# Side-chain replacements in an antibody Fv against a Sphaerotilaceae protein

The target was a carboxypeptidase regulatory-like domain-containing protein from Sphaerotilaceae.

Target sequence: MELQLLRADGSPAADALVSLSDAPVPMPDLAAVADAAGRVSLELPPLPGRFVFNVWLDGRSHELPCHLATPVDRLVLRLPG

Starting Fv, numbered sequentially along each chain: VH: EVQLVESGGGLVQPGGSLRLSCAASGFSISDAVMHWVRQAPGKGLEWVGWIQSVYGMTDYADSVKGRFTISADTSKNTAYLQMNSLRAEDTAVYYCAREVKSIWYWGQGTLVTVSS VL: DIQMTQSPSSLSASVGDRVTITCRASQDIFSFLAWYQQKPGKAPKLLIYSASKLHSGVPSRFSGSGSGTDFTLTISSLQPEDFATYYCQQNFKSPKTFGQGTKVEIK

Co-folded model of the target and the binder:
Amino acid sequence: MELQLLRADGSPAADALVSLSDAPVPMPDLAAVADAAGRVSLELPPLPGRFVFNVWLDGRSHELPCHLATPVDRLVLRLPG
Amino acid sequence: EVQLVESGGGLVQPGGSLRLSCAASGFSISDAVMHWVRQAPGKGLEWVGWIQSVYGMTDYADSVKGRFTISADTSKNTAYLQMNSLRAEDTAVYYCAREVKSIWYWGQGTLVTVSS
Amino acid sequence: DIQMTQSPSSLSASVGDRVTITCRASQDIFSFLAWYQQKPGKAPKLLIYSASKLHSGVPSRFSGSGSGTDFTLTISSLQPEDFATYYCQQNFKSPKTFGQGTKVEIK
Repeated sequence: MELQLLRADGSPAADALVSLSDAPVPMPDLAAVADAAGRVSLELPPLPGRFVFNVWLDGRSHELPCHLATPVDRLVLRLPG
Repeated sequence: EVQLVESGGGLVQPGGSLRLSCAASGFSISDAVMHWVRQAPGKGLEWVGWIQSVYGMTDYADSVKGRFTISADTSKNTAYLQMNSLRAEDTAVYYCAREVKSIWYWGQGTLVTVSS
Repeated sequence: DIQMTQSPSSLSASVGDRVTITCRASQDIFSFLAWYQQKPGKAPKLLIYSASKLHSGVPSRFSGSGSGTDFTLTISSLQPEDFATYYCQQNFKSPKTFGQGTKVEIK
């Protein structure tokens, strides 16, 4: 699964650390740092269900629950302001 | 109570094959990530690979990739390590471990000796 | 691969001593670090996960600190049962690599 991380203003969340803290099935710890365009790849199976991502950016932590009705290859996550 | 019991270790010649079993109790292996880790005599710990049994997802250390295969049988609540093309440097105690939310619980290990 | 380097490789200490073991990662692993204790003939036992979180049932004399690349395990007052080998492990990226170990021996 590719993630596109955006700041609250819609700009890329470059250099954000993303980790997966919950998924519909057991997964090993998955974490990666977003590139300059705010993109990151995580090795996730194509699943519907509830995911929880933790995003660290600018010394702050954000917990982002995400409910997928269908499996997706690409997901956009926008940080709150 | 969570328990992991490894079995199937023994003496094998170089180039041979061996299958290890990790019998789990107190939890379902479908609720965890199962790891294999080895420790050569008098040496440190080396991660071998993992399996997520719901979709059969696996990953392996480069040192064993192409020679070792991790599998699971959820009806027997057992993970397996199939080791092929064994080399002397594969001699180690092999542990299985259960991971749930970053917490690893380890079995007792089974010794594999690869020697002429 | 992420290399984990422990220091020292071994140390000698007396009961009651404060013991400090360090672990350095070859790249930023944030707080994805665990500490294990291993006694001869036994499997590793989890002490600390997520760099600083004490695992259930582990005595409070054990503590972990650090983030990024530099991590420390501290035993505030060494007990007879603490003579063992200690390993750090990064859990940030596969392969999930271990430090080479630190043997804590009776002085």

All structures and effects on binding described here were computed, and none has been checked by experiment.

Variant 1. Light-chain F32M replaced a CDR-L1 ring that lay against target D29 and A31. The replacement was predicted to destabilize the complex, and the starting design was kept. No reliable binding arrangement emerged, so the loss could not be traced to a contact. In this setting, flexible methionine may have supported the interface less well than a rigid ring.

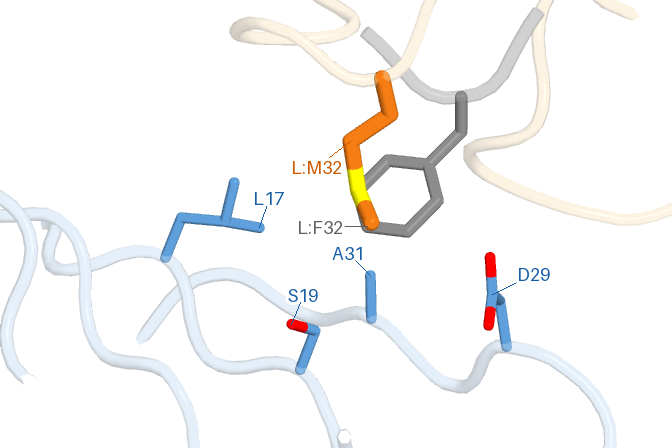
Light-chain F32M near target L17, S19, D29 and A31, with the old side chain in gray, the new one in orange and target residues in blue. Dashes in these pictures mark polar contacts in a single prediction; the text counts only contacts that most of the models share.

Variant 2. Heavy-chain S53P altered a CDR-H2 serine that had no consistent contact with the target. The variant was inferior by the score and was dropped. Its placement on the target was uncertain. Proline restricts the backbone and could have disturbed neighboring contact residues, but the contacts offered no explanation.

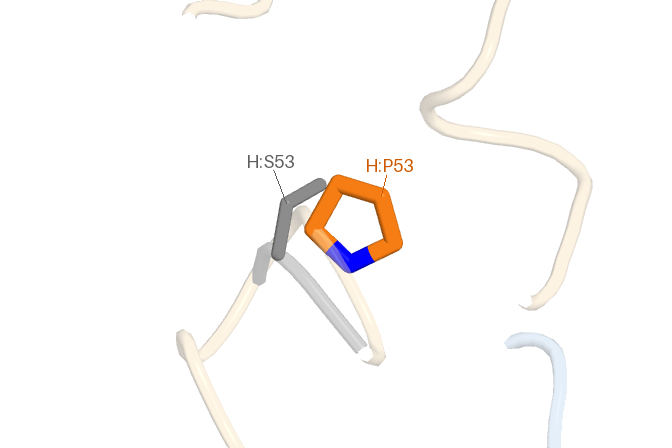
Heavy-chain S53P, with no target residue near enough to be drawn.

Variant 3. Heavy-chain W50V and E99K were made together. W50, in CDR-H2, rested on target P28, while E99, in CDR-H3, sat close to the like charge of target D29. The pair was predicted to destabilize the complex and was discarded. The model gave no trustworthy arrangement. Losing the broad tryptophan surface may have outweighed any relief of repulsion, or lysine may itself have fitted poorly.

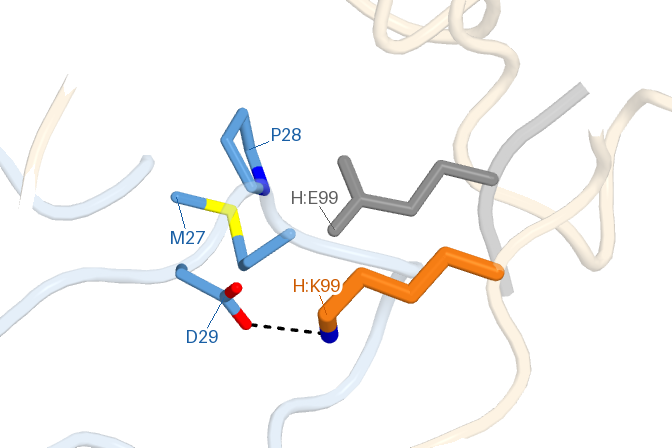
Heavy-chain E99K with target M27, P28 and D29.

Variant 4. Heavy-chain Q52S was combined with light-chain F30L and F32M. Q52, in CDR-H2, lay against target P26 and hydrogen-bonded to its backbone. In CDR-L1, F30 touched target L17 and V33, and F32 touched target D29 and A31. Far superior by the score, this variant became the best design so far. S52 kept the backbone bond with a shorter side chain, light-chain L30 met target L17 and W56, and M32 retained the old ring's partners. Heavy-chain M57 also reached target L44, and heavy-chain E99 gained contact with target P28 and a hydrogen bond to the D29 backbone. Smaller side chains may have let the Fv settle more snugly. No single replacement could be credited, although F32M's poor showing alone suggested that its effect depended on the others.

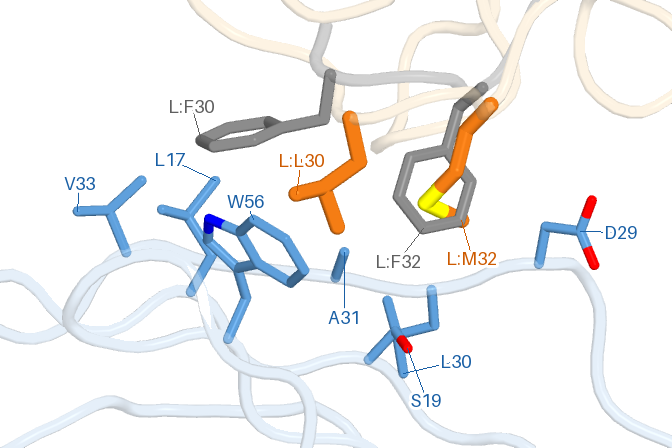
Light-chain F32M and F30L with target L17, S19, D29, L30, A31, V33 and W56.

Variant 5. Heavy-chain D31I changed a CDR-H1 aspartate that only grazed target P26. It was predicted to destabilize the complex greatly, so variant 4 remained the best design so far. The Fv could not be placed with confidence. A branched, nonpolar side chain may be unsuited to this edge of the interface, though so faint an original contact did not account for the size of the loss.

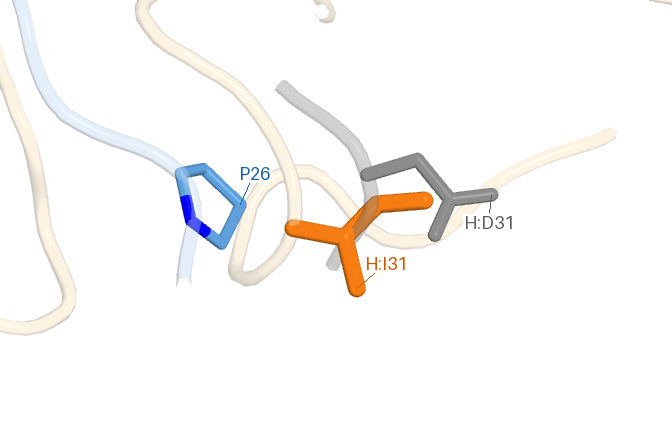
Heavy-chain D31I beside target P26.

Variant 6. Heavy-chain S52T was paired with light-chain L30F. The serine hydrogen-bonded to the backbone of target P26, and the leucine touched target L17 and W56. The result was far inferior by the score and was set aside, with no dependable structure to inspect. Threonine keeps a hydroxyl but adds a methyl group, and the restored phenylalanine is larger than leucine. Either could have crowded the fit reached in variant 4.

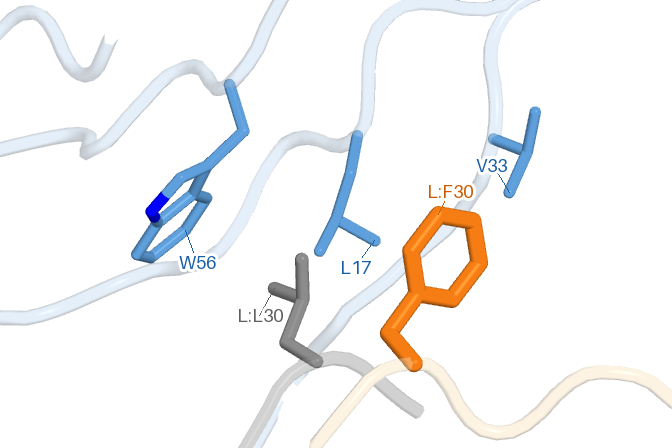
Light-chain L30F with target L17, V33 and W56.

Variant 7. Heavy-chain D31S and A32V replaced adjacent CDR-H1 residues, each in marginal contact with target P26. The score was essentially unchanged, and neither replacement was adopted. Both new side chains still only brushed P26, which suggested that modest changes here did little to the interface.

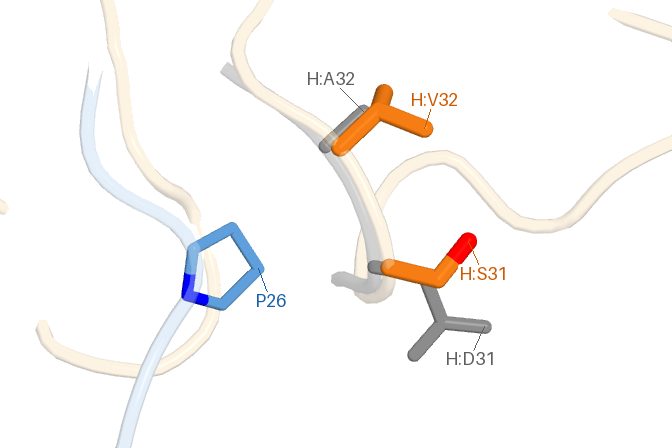
Heavy-chain D31S and A32V near target P26.

Variant 8. Heavy-chain A32Y came with light-chain D28Y. The alanine skimmed target P26, and the aspartate, in CDR-L1, lay against target L17. Together they were predicted to destabilize the complex severely and were not retained. Neither tyrosine found a new partner. Light-chain N91 gained a hydrogen bond to target D29, but heavy-chain M57 lost target L44, light-chain L30 lost target W56, and light-chain F92 lost target L17. One or both bulky rings probably shifted the Fv at the expense of existing nonpolar contacts.

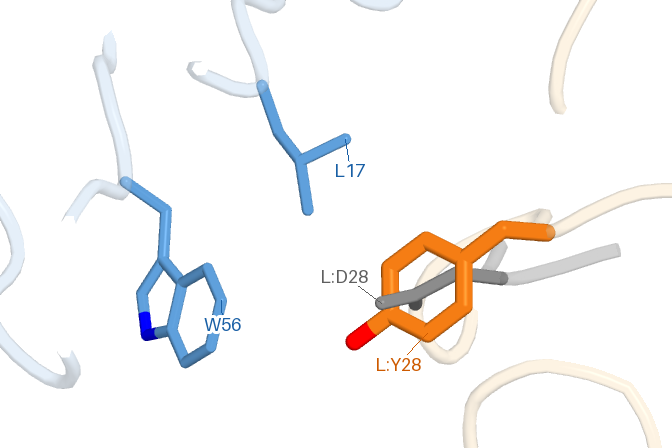
Light-chain D28Y with target L17 and W56.

Variant 9. Heavy-chain S52D replaced only the serine that hydrogen-bonded to the backbone of target P26. By the score it was far inferior, and the serine stayed. No convincing complex was obtained. A proline backbone offers a carbonyl oxygen but no amide hydrogen, so its partner must be a donor. Charged aspartate cannot fill that role, and it probably also brought an unwelcome charge to the nonpolar stretch from target V25 to M27.

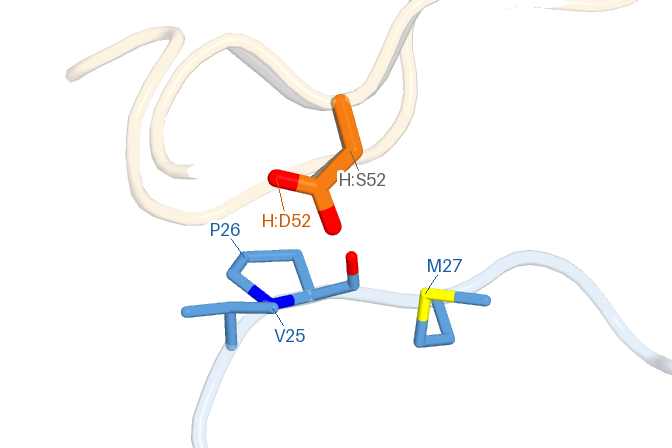
Heavy-chain S52D, overlaid on the earlier design's pose, with target V25, P26 and M27.

Variant 10. Heavy-chain S52G was joined by light-chain F92L. S52 supplied the bond to target P26. F92, in CDR-L3, covered target L17, A31 and A32 and made a backbone-to-backbone hydrogen bond with A31. A large destabilization of the complex was predicted, and the pair was dropped. The binding geometry was left unresolved. Glycine has no hydroxyl and leucine offers less surface than phenylalanine, so either replacement could have been responsible.

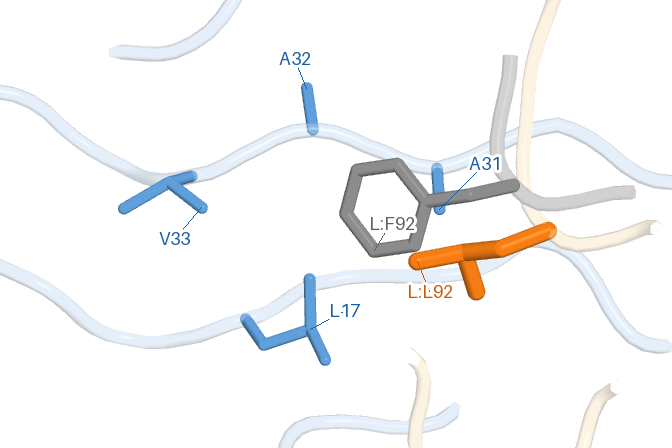
Light-chain F92L with target L17, A31, A32 and V33.

Variant 11. Heavy-chain Y55H was tried with light-chain L30F. The CDR-H2 tyrosine leaned on target P46 and L47, and the leucine on target L17 and W56. This combination proved far inferior by the score, leaving variant 4 in place. The model did not settle on a credible arrangement. Histidine, smaller and more polar, may have matched the nonpolar loop poorly. L30F had now appeared in two large losses, which made it suspect, but it was never tested alone.

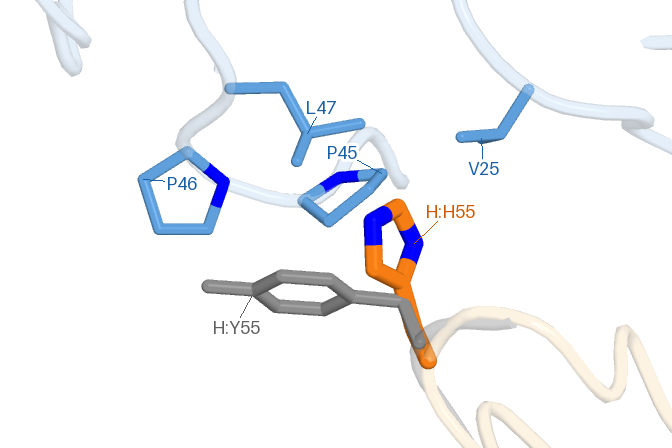
Heavy-chain Y55H with target V25, P45, P46 and L47.

Variant 12. Heavy-chain D31S was combined with light-chain K93Q, in CDR-L3. The old residues made only glancing contact, D31 with target P26 and K93 with target A31. The pair was predicted to stabilize the complex, and both replacements entered the best design so far. The new residues remained peripheral, while heavy-chain V54 gained contact with target P26. Removing charges at the rim may have eased the fit. D31S had brought no gain alongside A32V, which hinted at a role for K93Q without isolating it.

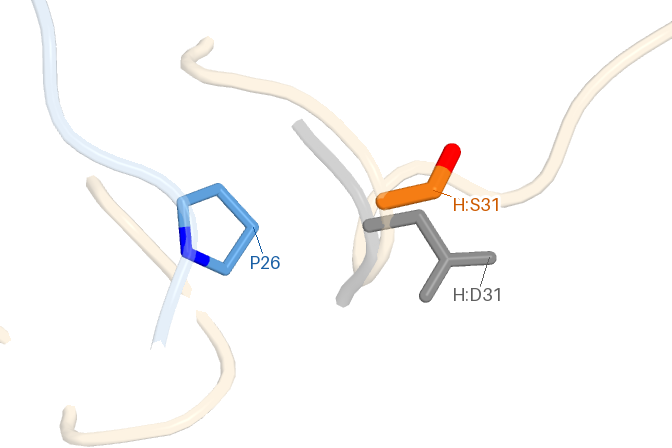
Heavy-chain D31S beside target P26.

Variant 13. Heavy-chain S52L put a nonpolar side chain in place of the hydrogen-bond donor to target P26. It was inferior by the score, so variant 12 stood. Leucine touched P26 but could not bond to its backbone. Heavy-chain Y55 gained target P45, whereas heavy-chain V33 and V54 lost target P26 and heavy-chain M57 lost target M27. Leucine apparently gave up the polar anchor and also held its neighbors away from the loop.

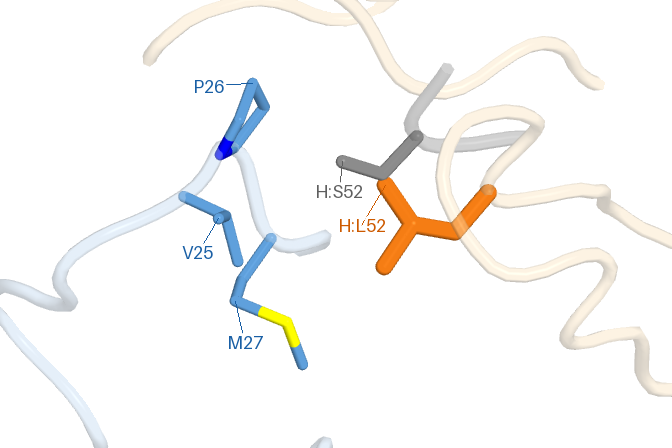
Heavy-chain S52L with target V25, P26 and M27.

Variant 14. Heavy-chain A32V, this time alone, enlarged an alanine at the fringe of target P26. The predicted stability of the complex hardly moved, and the alanine was kept. Valine made the same faint contact, consistent with a position that accepted a little extra bulk but had no use for it.

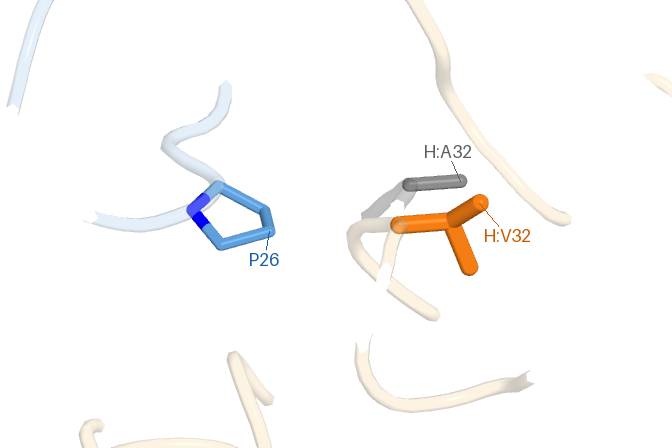
Heavy-chain A32V near target P26.

Variant 15. Heavy-chain S53P and V100L altered residues in CDR-H2 and CDR-H3, neither of which regularly touched the target. The variant was about level by the score and was not carried forward. The new residues also lacked steady contacts, although heavy-chain W50, Y55 and M57 picked up target M27, V25 and E43, respectively. Extra contacts thus did not guarantee a predicted gain. The contrast with variant 2 suggested that the cost of proline depended on the surrounding sequence.

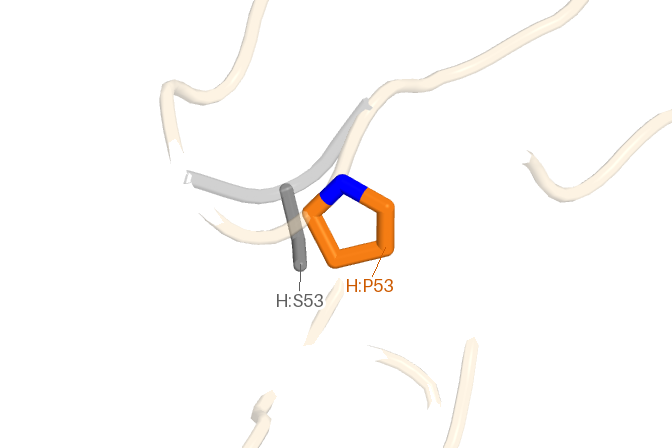
Heavy-chain S53P, with no target residue within drawing range.

Variant 16. Light-chain N91R replaced a CDR-L3 asparagine that lay against target D29 without, in the best design so far, hydrogen-bonding to it. The replacement was predicted to stabilize the complex greatly and was kept. Arginine preserved the contact and added a salt bridge to D29. Since nothing else was replaced, the gain belonged to N91R, most likely because its long, positive side chain complemented the aspartate.

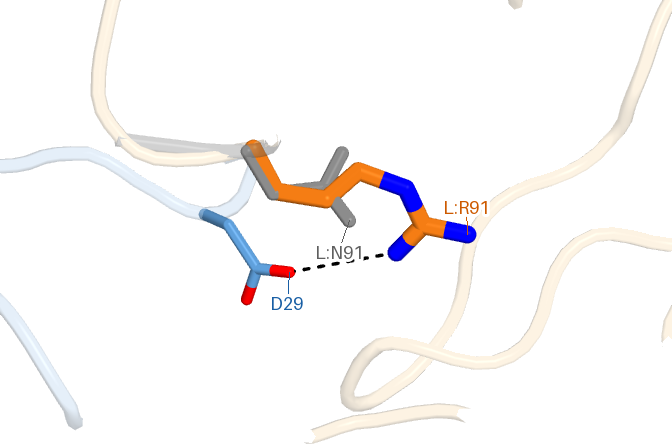
Light-chain N91R with target D29.

Variant 16 was the best design overall, far superior to the start by the score and with a confidently modeled interface. It carried heavy-chain D31S and Q52S and light-chain F30L, F32M, N91R and K93Q.

Final sequence: VH: EVQLVESGGGLVQPGGSLRLSCAASGFSISSAVMHWVRQAPGKGLEWVGWISSVYGMTDYADSVKGRFTISADTSKNTAYLQMNSLRAEDTAVYYCAREVKSIWYWGQGTLVTVSS VL: DIQMTQSPSSLSASVGDRVTITCRASQDILSMLAWYQQKPGKAPKLLIYSASKLHSGVPSRFSGSGSGTDFTLTISSLQPEDFATYYCQQRFQSPKTFGQGTKVEIK

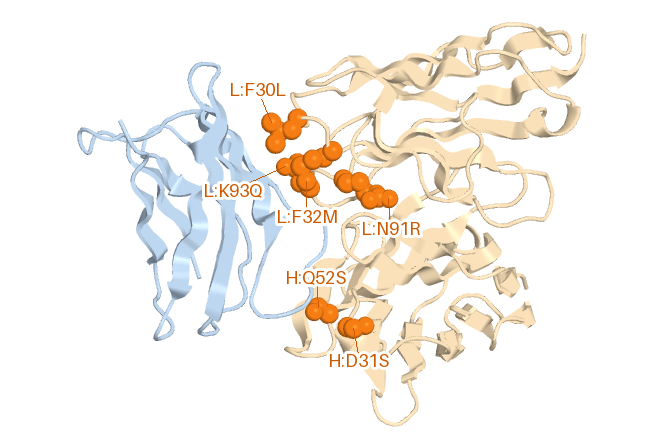
The whole final complex, with the target in pale blue, the Fv in pale orange and side chains that differ from the start as orange spheres.

The predictions favored a binder that combined nonpolar cover with precise polar partners along the target loop from V25 to D29. At target D29 they favored a positive side chain, light-chain R91, supported by hydrogen bonds from heavy-chain S102 and, to the target backbone, from light-chain K96 and heavy-chain E99. At the target P26 backbone they favored a small donor, heavy-chain S52.

Nonpolar side chains carried most of the remaining modeled interface. Heavy-chain V33, W50 and V54 covered target V25 to P28, and heavy-chain Y55 and M57 reached the loop from target E43 to L47. Light-chain L30 and M32, adopted together with heavy-chain S52, joined the light-chain F92 ring across target L17, D29 to V33, and W56.

The predictions disfavored aspartate or leucine at heavy-chain 52 and isoleucine at heavy-chain 31. On evidence from paired replacements only, they also argued against shrinking heavy-chain W50 or Y55 or light-chain F92, restoring light-chain F30, and adding tyrosines at heavy-chain 32 and light-chain 28. For target D29, adding a positive partner from light-chain 91 was favored, whereas reversing the charge of heavy-chain E99, tried only with W50V, was not.